Mutations in a minibinder directed at FlhE

A loop valine lies at the center of the site on the target, flagellar protein FlhE from Mangrovibacter, offering a branched side chain for packing and a backbone open to hydrogen bonds. All structures and binding effects described here are predicted by computation, and none is measured in a laboratory.

Target sequence: MRVRDSLFTLLCLPLLVQAAGEGSWQAESMGAALSHRGVVASSKPLAPPHKVKGVITQVYWRYSLFSIPPDRLEVKLCTQTQCVIVDGQQGVTSAFAGQPANQPFYFVWGVYGQGVLYPVMRVRANQVIVNYR

Starting 73-residue binder: SMSLEDFAKDFFKKNKVSKEKADRFMLSLKQQNENYEDSKEAKIHAMLIFMQYDFSEEIKKKFRKALKEYMEQ

Structure prediction before any mutation:
């Protein structure tokens, strides 16, 4: 009776090819709400789920609302040091290229004007996908 | 300990910021508190929110410094 050695003697050693010049992370969040014109609301931080090393090359972004976008809505995609105005509800930008990849992103919403916003603008979901090298 | 709202009100008073600009920022903080369960995150985001308004660069620099000191206490 031979006991089979339960080790495959050749684990396929994955070559640890760290693509040191390439990587990607994503984050998602839910909420915010904007109840007034002339003020802003921001998303929760959209941050890498673990520490990463490298610099940003491109950022894919999207958000969705529970309703039709209000007129005169302005949306920004921000890091702690830079914001860019974005158009539509999804897109891609290289505006953050060269910044550290290991940092959070935020959406910022505002509607021009004054007074109460009817209906309240409620954000359903937010996402970024950050490519870095 | 001083709340983030009290800190901001004190900052606006000391720097003679107009009531209109102060009120807009304070409303953003109120909305942010309703969106977040952790007041620590509200403090971290306060600078991001502040930067969205048309405060002068001098006032923005002062707010960043004051907020950092507030968060270190």
């Amino acid at each position: 009776m031979r006991v089979r050695d339960s080790l495959f003697t050749l684990l396929c050693l994955p070559l640890l090819v760290q693509a040191a010049g390439e990587g990607s992370w994503q984050a998602e969040s839910m909420g915010a709400a904007l109840s007034h014109r002339g003020v802003v609301a921001s998303s929760k931080p959209l941050a890498p789920p673990h520490k990463v090393k490298g610099v940003i090359t491109q950022v894919y972004w999207r958000y969705s609302l529970f309703s039709i976008p209000p007129d005169r809505l302005e949306v920004k995609l921000c890091t702690q040091t830079q914001c860019v105005i974005v158009d539509g509800q999804q897109g891609v930008t290289s505006a953050f290229a060269g910044q550290p990849a290991n940092q959070p992103f935020y959406f910022v919403w505002g509607v021009y004007g004054q007074g109460v916003l009817y209906p309240v603008m409620r954000v359903r979901a937010n996402q970024v996908i950050v490519n870095y090298r | 300990s001083m709340s983030l709202e009290d800190f901001a009100k004190d900052f606006f008073k000391k720097n003679k910021v107009s009531k209109e600009k102060a009120d807009r920022f304070m409303l953003s903080l109120k909305q942010q508190n309703e969106n977040y369960e952790d007041s620590k995150e509200a403090k971290i985001h306060a600078m991001l929110i502040f930067m969205q308004y048309d405060f002068s660069e001098e006032i923005k620099k002062k707010f960043r410094k004051a907020l950092k000191e507030y968060m270190e206490q």

The binder's second helix runs along the target loop holding that valine, V40, while its third helix meets target strand residues K76, C78, Y106 and V108. Each mutant is compared with its parent, the best design so far.

Changing Q to A at position 52, in the third helix, is expected to give a weaker binder. The glutamine rests against target V40 and V108 and hydrogen bonds to K76. Alanine has neither that reach nor a polar tip, and the mutant cannot be placed reliably.

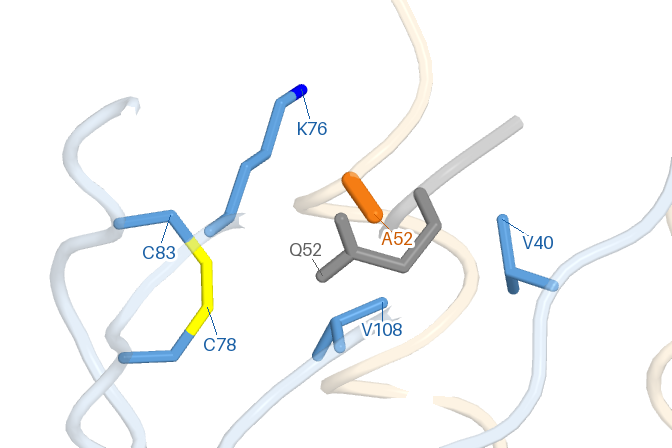
Q to A at position 52 near target V40, K76 and V108, with the old side chain gray, the new one orange and target residues blue. Throughout, dashed lines are the polar contacts of just the one model drawn; the discussion ignores those that don't recur across predictions.

With Q to S at position 32, in the second helix, binding is more likely by the model. Serine keeps the hydrogen bond to the target S42 backbone and packs against that residue instead of bonding to its side chain. Binder H45 gains a bond to the target S43 backbone, although binder Q31 loses one to V40. A small residue may fit more closely against the loop. This mutant becomes the parent.

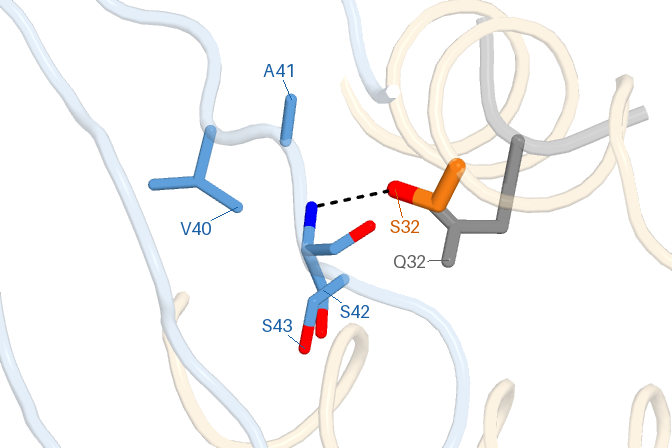
Q to S at position 32, beside target V40 through S43.

H to Y at position 45, in the third helix, weakens predicted binding. Histidine hydrogen bonds to target S42 and the S43 backbone and touches Y106. Tyrosine instead lies along target S43 through P45 and bonds to the K44 backbone, apparently a poor exchange.

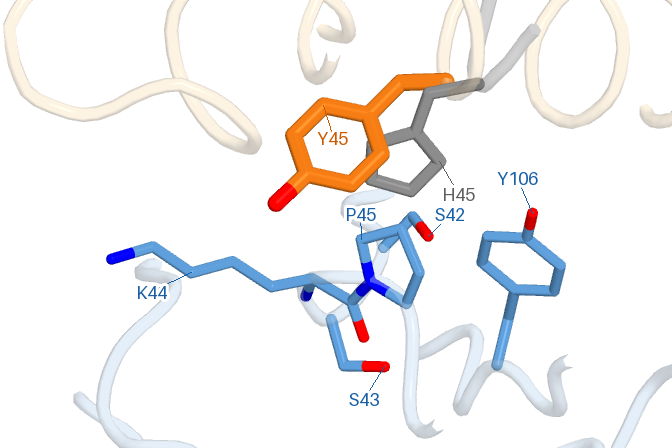
H to Y at position 45, with target S42 through P45 and Y106.

The mutant with H to F at position 45 is also expected to be a weaker binder. Phenylalanine touches target S42, but its ring cannot form histidine's hydrogen bonds, suggesting that aromatic character alone is insufficient.

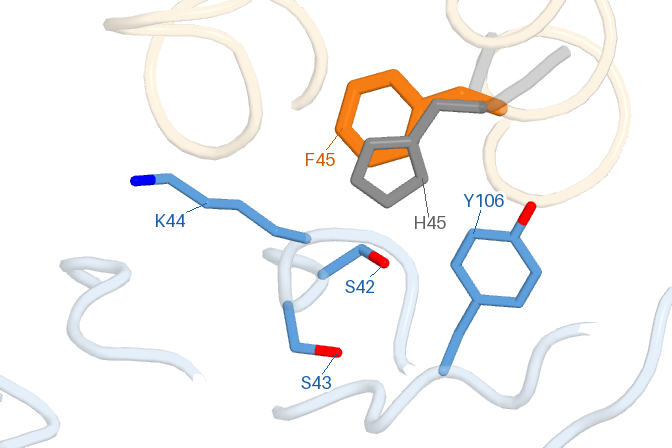
H to F at position 45, with target S42 through K44 and Y106.

S to R at position 28, in the second helix, makes binding far less likely by the model. Serine sits against target V40 and bonds to its backbone. Arginine yields no dependable placement, probably because it is too bulky for so close an approach.

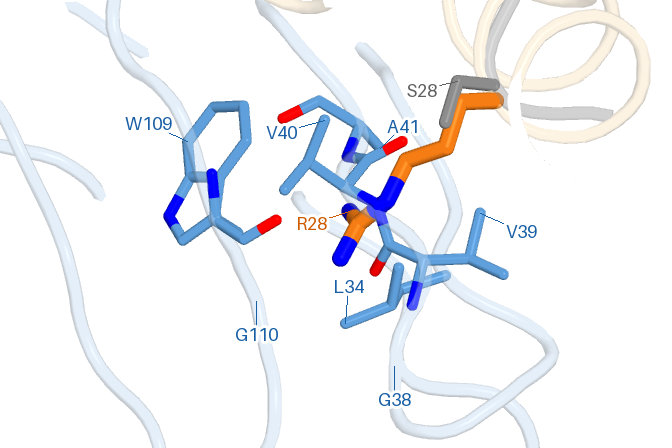
S to R at position 28, overlaid on the parent's pose near target V39 through A41.

Together, Y to F at position 36 and Y to H at position 53, both in loops, are expected to make a stronger binder. Without its hydroxyl, the ring at 36 keeps target P45 and trades K44 for Y106, plausibly a better nonpolar match. Histidine at 53 gives up tyrosine's bond to the target V40 backbone and only grazes the loop. Binder Q31 regains its bond to that backbone, while binder H45 loses its bond to S43. Neither mutation can be credited alone, and both are carried forward.

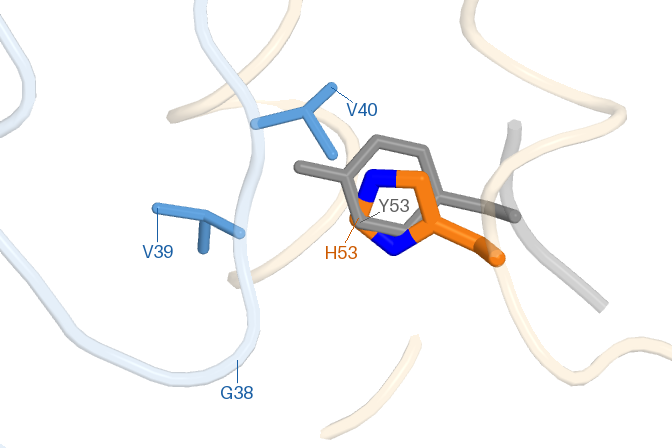
Y to H at position 53, beside target G38, V39 and V40.

Pairing I to L at position 44 with I to E at position 49 sharply weakens predicted binding. These third-helix isoleucines contact target Q80 and V40, respectively, and the mutant's placement is uncertain. A charge beside the nonpolar valine is a plausible cause, though the leucine may contribute.

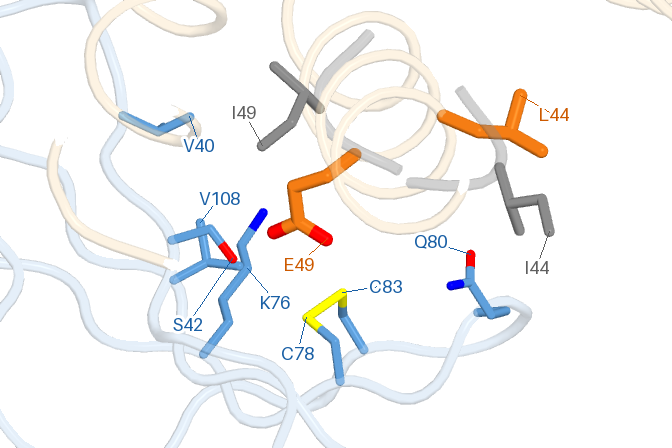
I to L at position 44 and I to E at position 49, overlaid on the parent's pose near target V40 and Q80.

A mutant combining S to F at position 32 and H to R at position 45 is less likely to bind, by the model. Arginine retains contact with target S42 and Y106 and adds backbone bonds to S42 and S43. Phenylalanine, however, loses serine's bond and scarcely reaches target S42. Added hydrogen bonds evidently do not ensure a better interface.

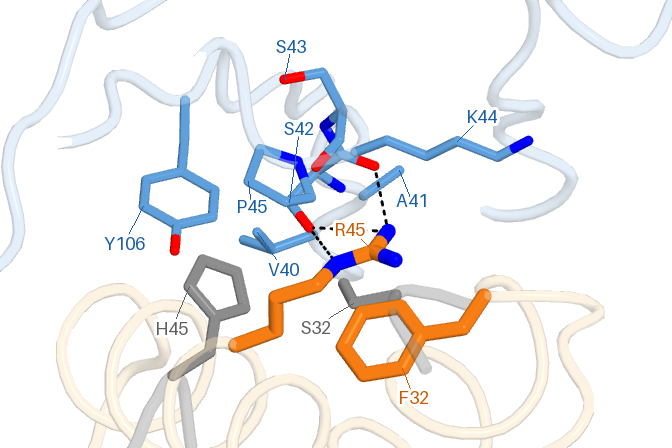
S to F at position 32 and H to R at position 45, with target S42, S43 and Y106.

F to I at position 50, in the third helix, is expected to produce a much weaker binder. Neither residue steadily touches the target, and the contacts do not explain the loss. The ring may support the binder's own fold.

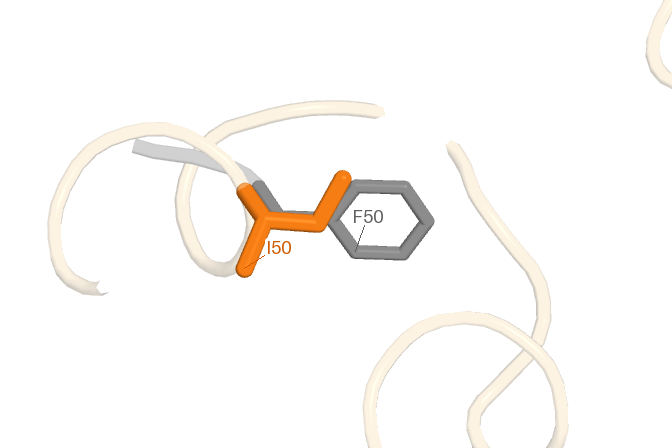
F to I at position 50, with no target residue close enough to draw.

With Q to K at position 31 and N to Y at position 35, modelled binding becomes far less likely. The second-helix glutamine bonds to target S35 and V40, whereas lysine finds no lasting partner. In the following binder loop, tyrosine bonds to the backbone of target A32 in place of S42, and binder S32 also loses its S42 bond. Amides both donate and accept hydrogen bonds, which may suit this stretch of backbone.

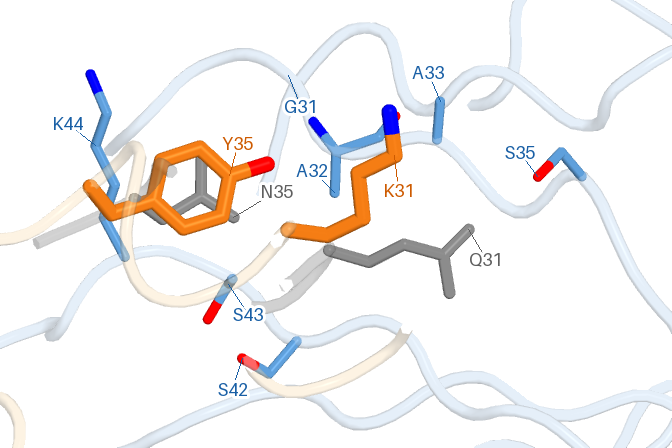
Q to K at position 31 and N to Y at position 35, with target A32, S35, S42 and K44.

A to G at position 42, in the third helix, is expected to give a stronger binder. Neither residue has a steady target contact, but binder H45 recovers its bond to the target S43 backbone and binder E41 leaves target P45. Removing the methyl group may let the helix settle differently. This mutant is the new parent.

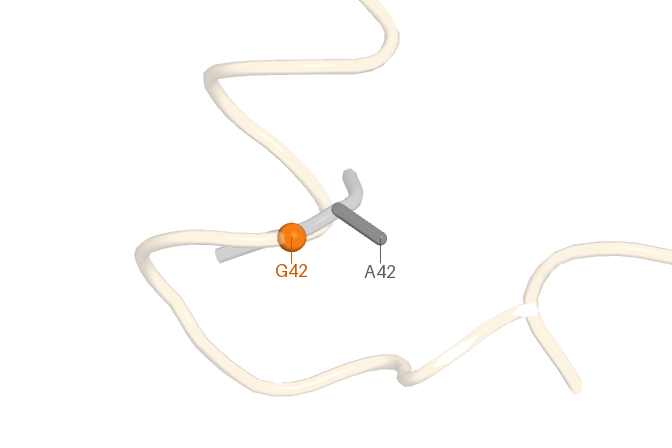
A to G at position 42, with no target residue near enough to show.

After H to N at position 53, binding is far less likely by the model. Where histidine only skims the target loop, asparagine contacts V40 and bonds to K76. The binder shifts, however, and its H45 loses the bond to target S42 while its S32 and I44 lose packing. The local gain seems to cost the wider fit.

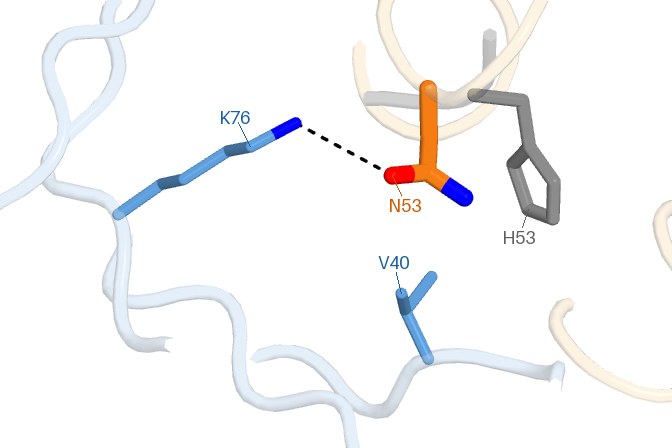
H to N at position 53 near target V40 and K76, with the parent overlaid on the new pose.

E to Q at position 41, in the third helix, lowers predicted affinity. The mutation removes a negative charge, but neither residue consistently meets the target, so the contacts leave the cause open.

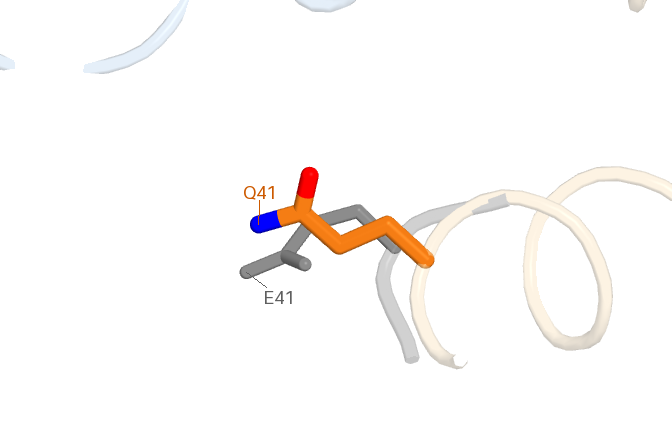
E to Q at position 41, with no target residue within drawing range.

L to Y at position 27 with L to K at position 48 is expected to make a far weaker binder. In the parent, second-helix L27 covers target H36 and V39, and third-helix L48 covers target C78 and Y106. The mutant has no reliable bound arrangement. Charge on the nonpolar strand patch, extra bulk at the loop, or both could be responsible.

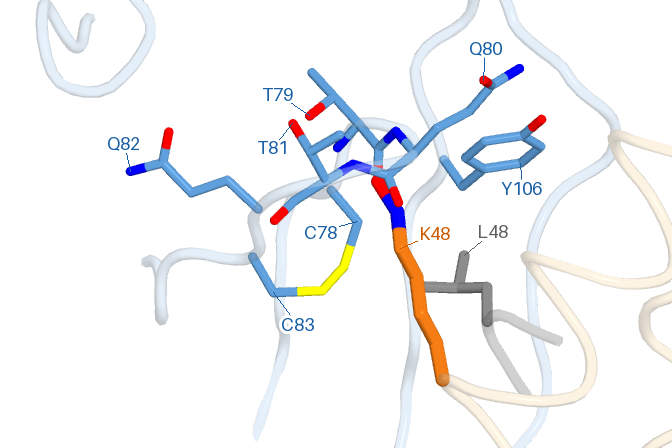
L to K at position 48, with target C78 through C83 and Y106.

Combining L to Q at position 27 with H to L at position 53 reduces the modelled likelihood of binding. Glutamine keeps the packing against target H36 and V39 and adds bonds to S35 and H36, while leucine meets target V39 and V40. These richer contacts do not account for the decline.

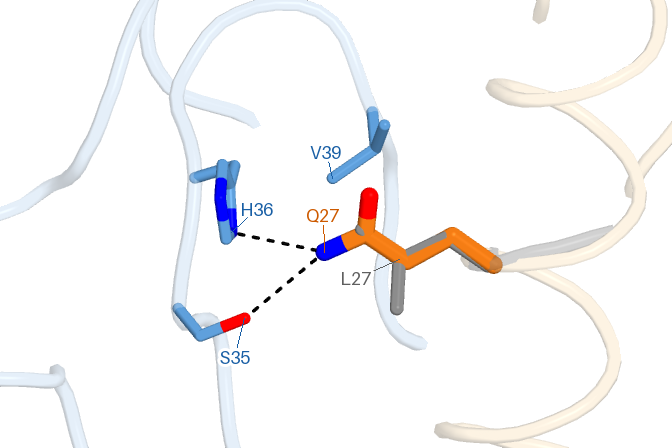
L to Q at position 27, with target S35, H36 and V39.

The E to V mutation at position 41 is expected to weaken binding. Valine merely brushes target P45, where glutamate has no steady contact. Since glutamine also fares worse, the charge may help indirectly, perhaps by stabilizing the helix.

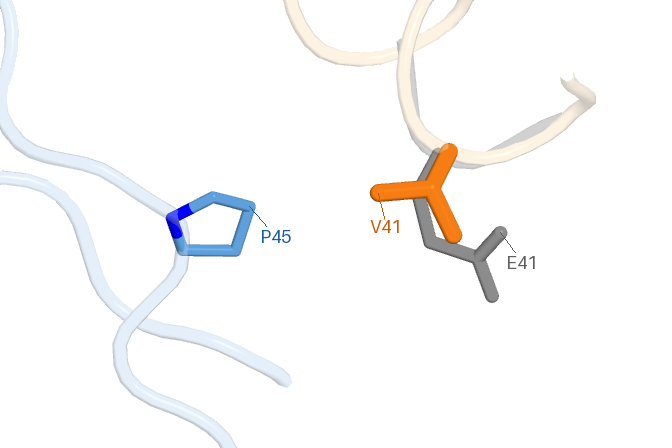
E to V at position 41, beside target P45.

With L to A at position 27 and S to Q at position 32, the design is much less likely to bind, by the model. Alanine loses target H36 and hardly reaches V39, while glutamine keeps the bond to the target S42 backbone. The binder moves, and its Q31 loses its bonds to the target S35 and V40 backbones, suggesting a poorly seated second helix.

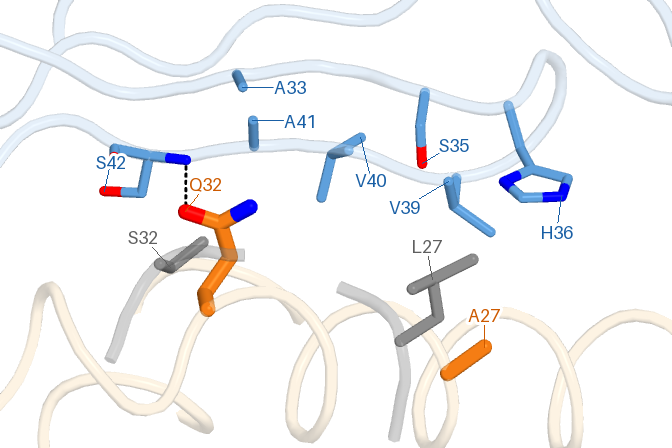
L to A at position 27 and S to Q at position 32, with target H36, V39, A41 and S42.

S to Q at position 32 and H to Y at position 53, both returns to starting residues, greatly weaken predicted binding. They add bonds to the target S42 side chain and V40 backbone, but binder S28 no longer packs against V40. The larger side chains may hold the helix off the loop.

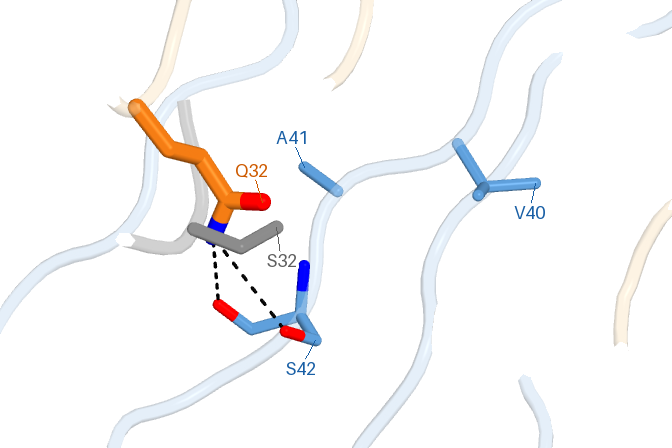
S to Q at position 32, with target V40, A41 and S42.

On its own, H to R at position 45 is expected to yield a much weaker binder. Histidine's bonds to target S42 and S43 disappear, and arginine only glances against target Q80 and Y106. The binder shifts, separating its I44 from target Q80 and its L48 from C78. Arginine does form bonds in the earlier double mutant, which also falls behind, so histidine's compact shape probably matters alongside its polarity.

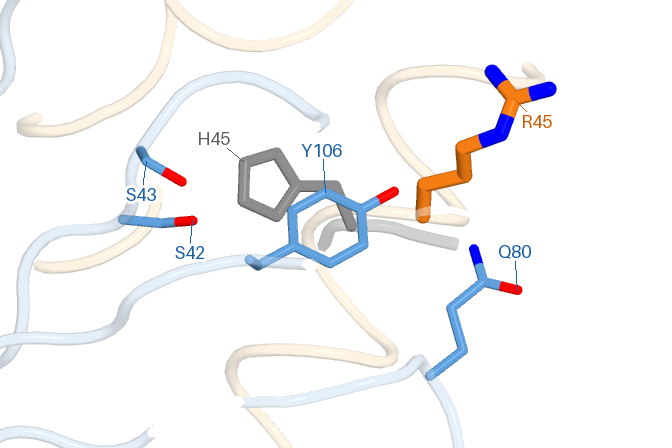
H to R at position 45, with target S42, S43, Q80 and Y106.

The best design carries Q to S at position 32, Y to F at position 36, A to G at position 42 and Y to H at position 53. It is expected to be a far stronger binder than the start, and its interface is predicted with confidence.

Final sequence: SMSLEDFAKDFFKKNKVSKEKADRFMLSLKQSNENFEDSKEGKIHAMLIFMQHDFSEEIKKKFRKALKEYMEQ

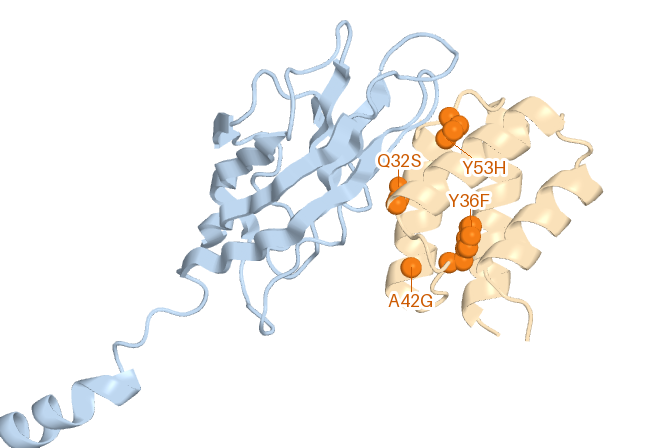
The final complex, with the target pale blue, the binder pale orange and side chains that differ from the start as orange spheres.

Against this target, the predictions favor close hydrogen bonding to the loop at S35, V40, S42 and S43. The binder supplies it through small serines at 28 and 32, a glutamine amide at 31 and a compact, polar histidine at 45. Around these, binder R24 and L27 cover target V39, nonpolar I44 and L48 meet target Q80, C78 and Y106, and the long, polar Q52 reaches target V40, V108 and K76. The predictions also favor keeping binder E41, G42, F50 and H53 despite little direct contact, along with F36, which is tested only in a pair. They disfavor bulk at 28, replacing histidine at 45 and shortening 52, and, on the weaker evidence of paired mutations, large residues at 32, loss of leucine at 27 and charges at 31, 48 or 49.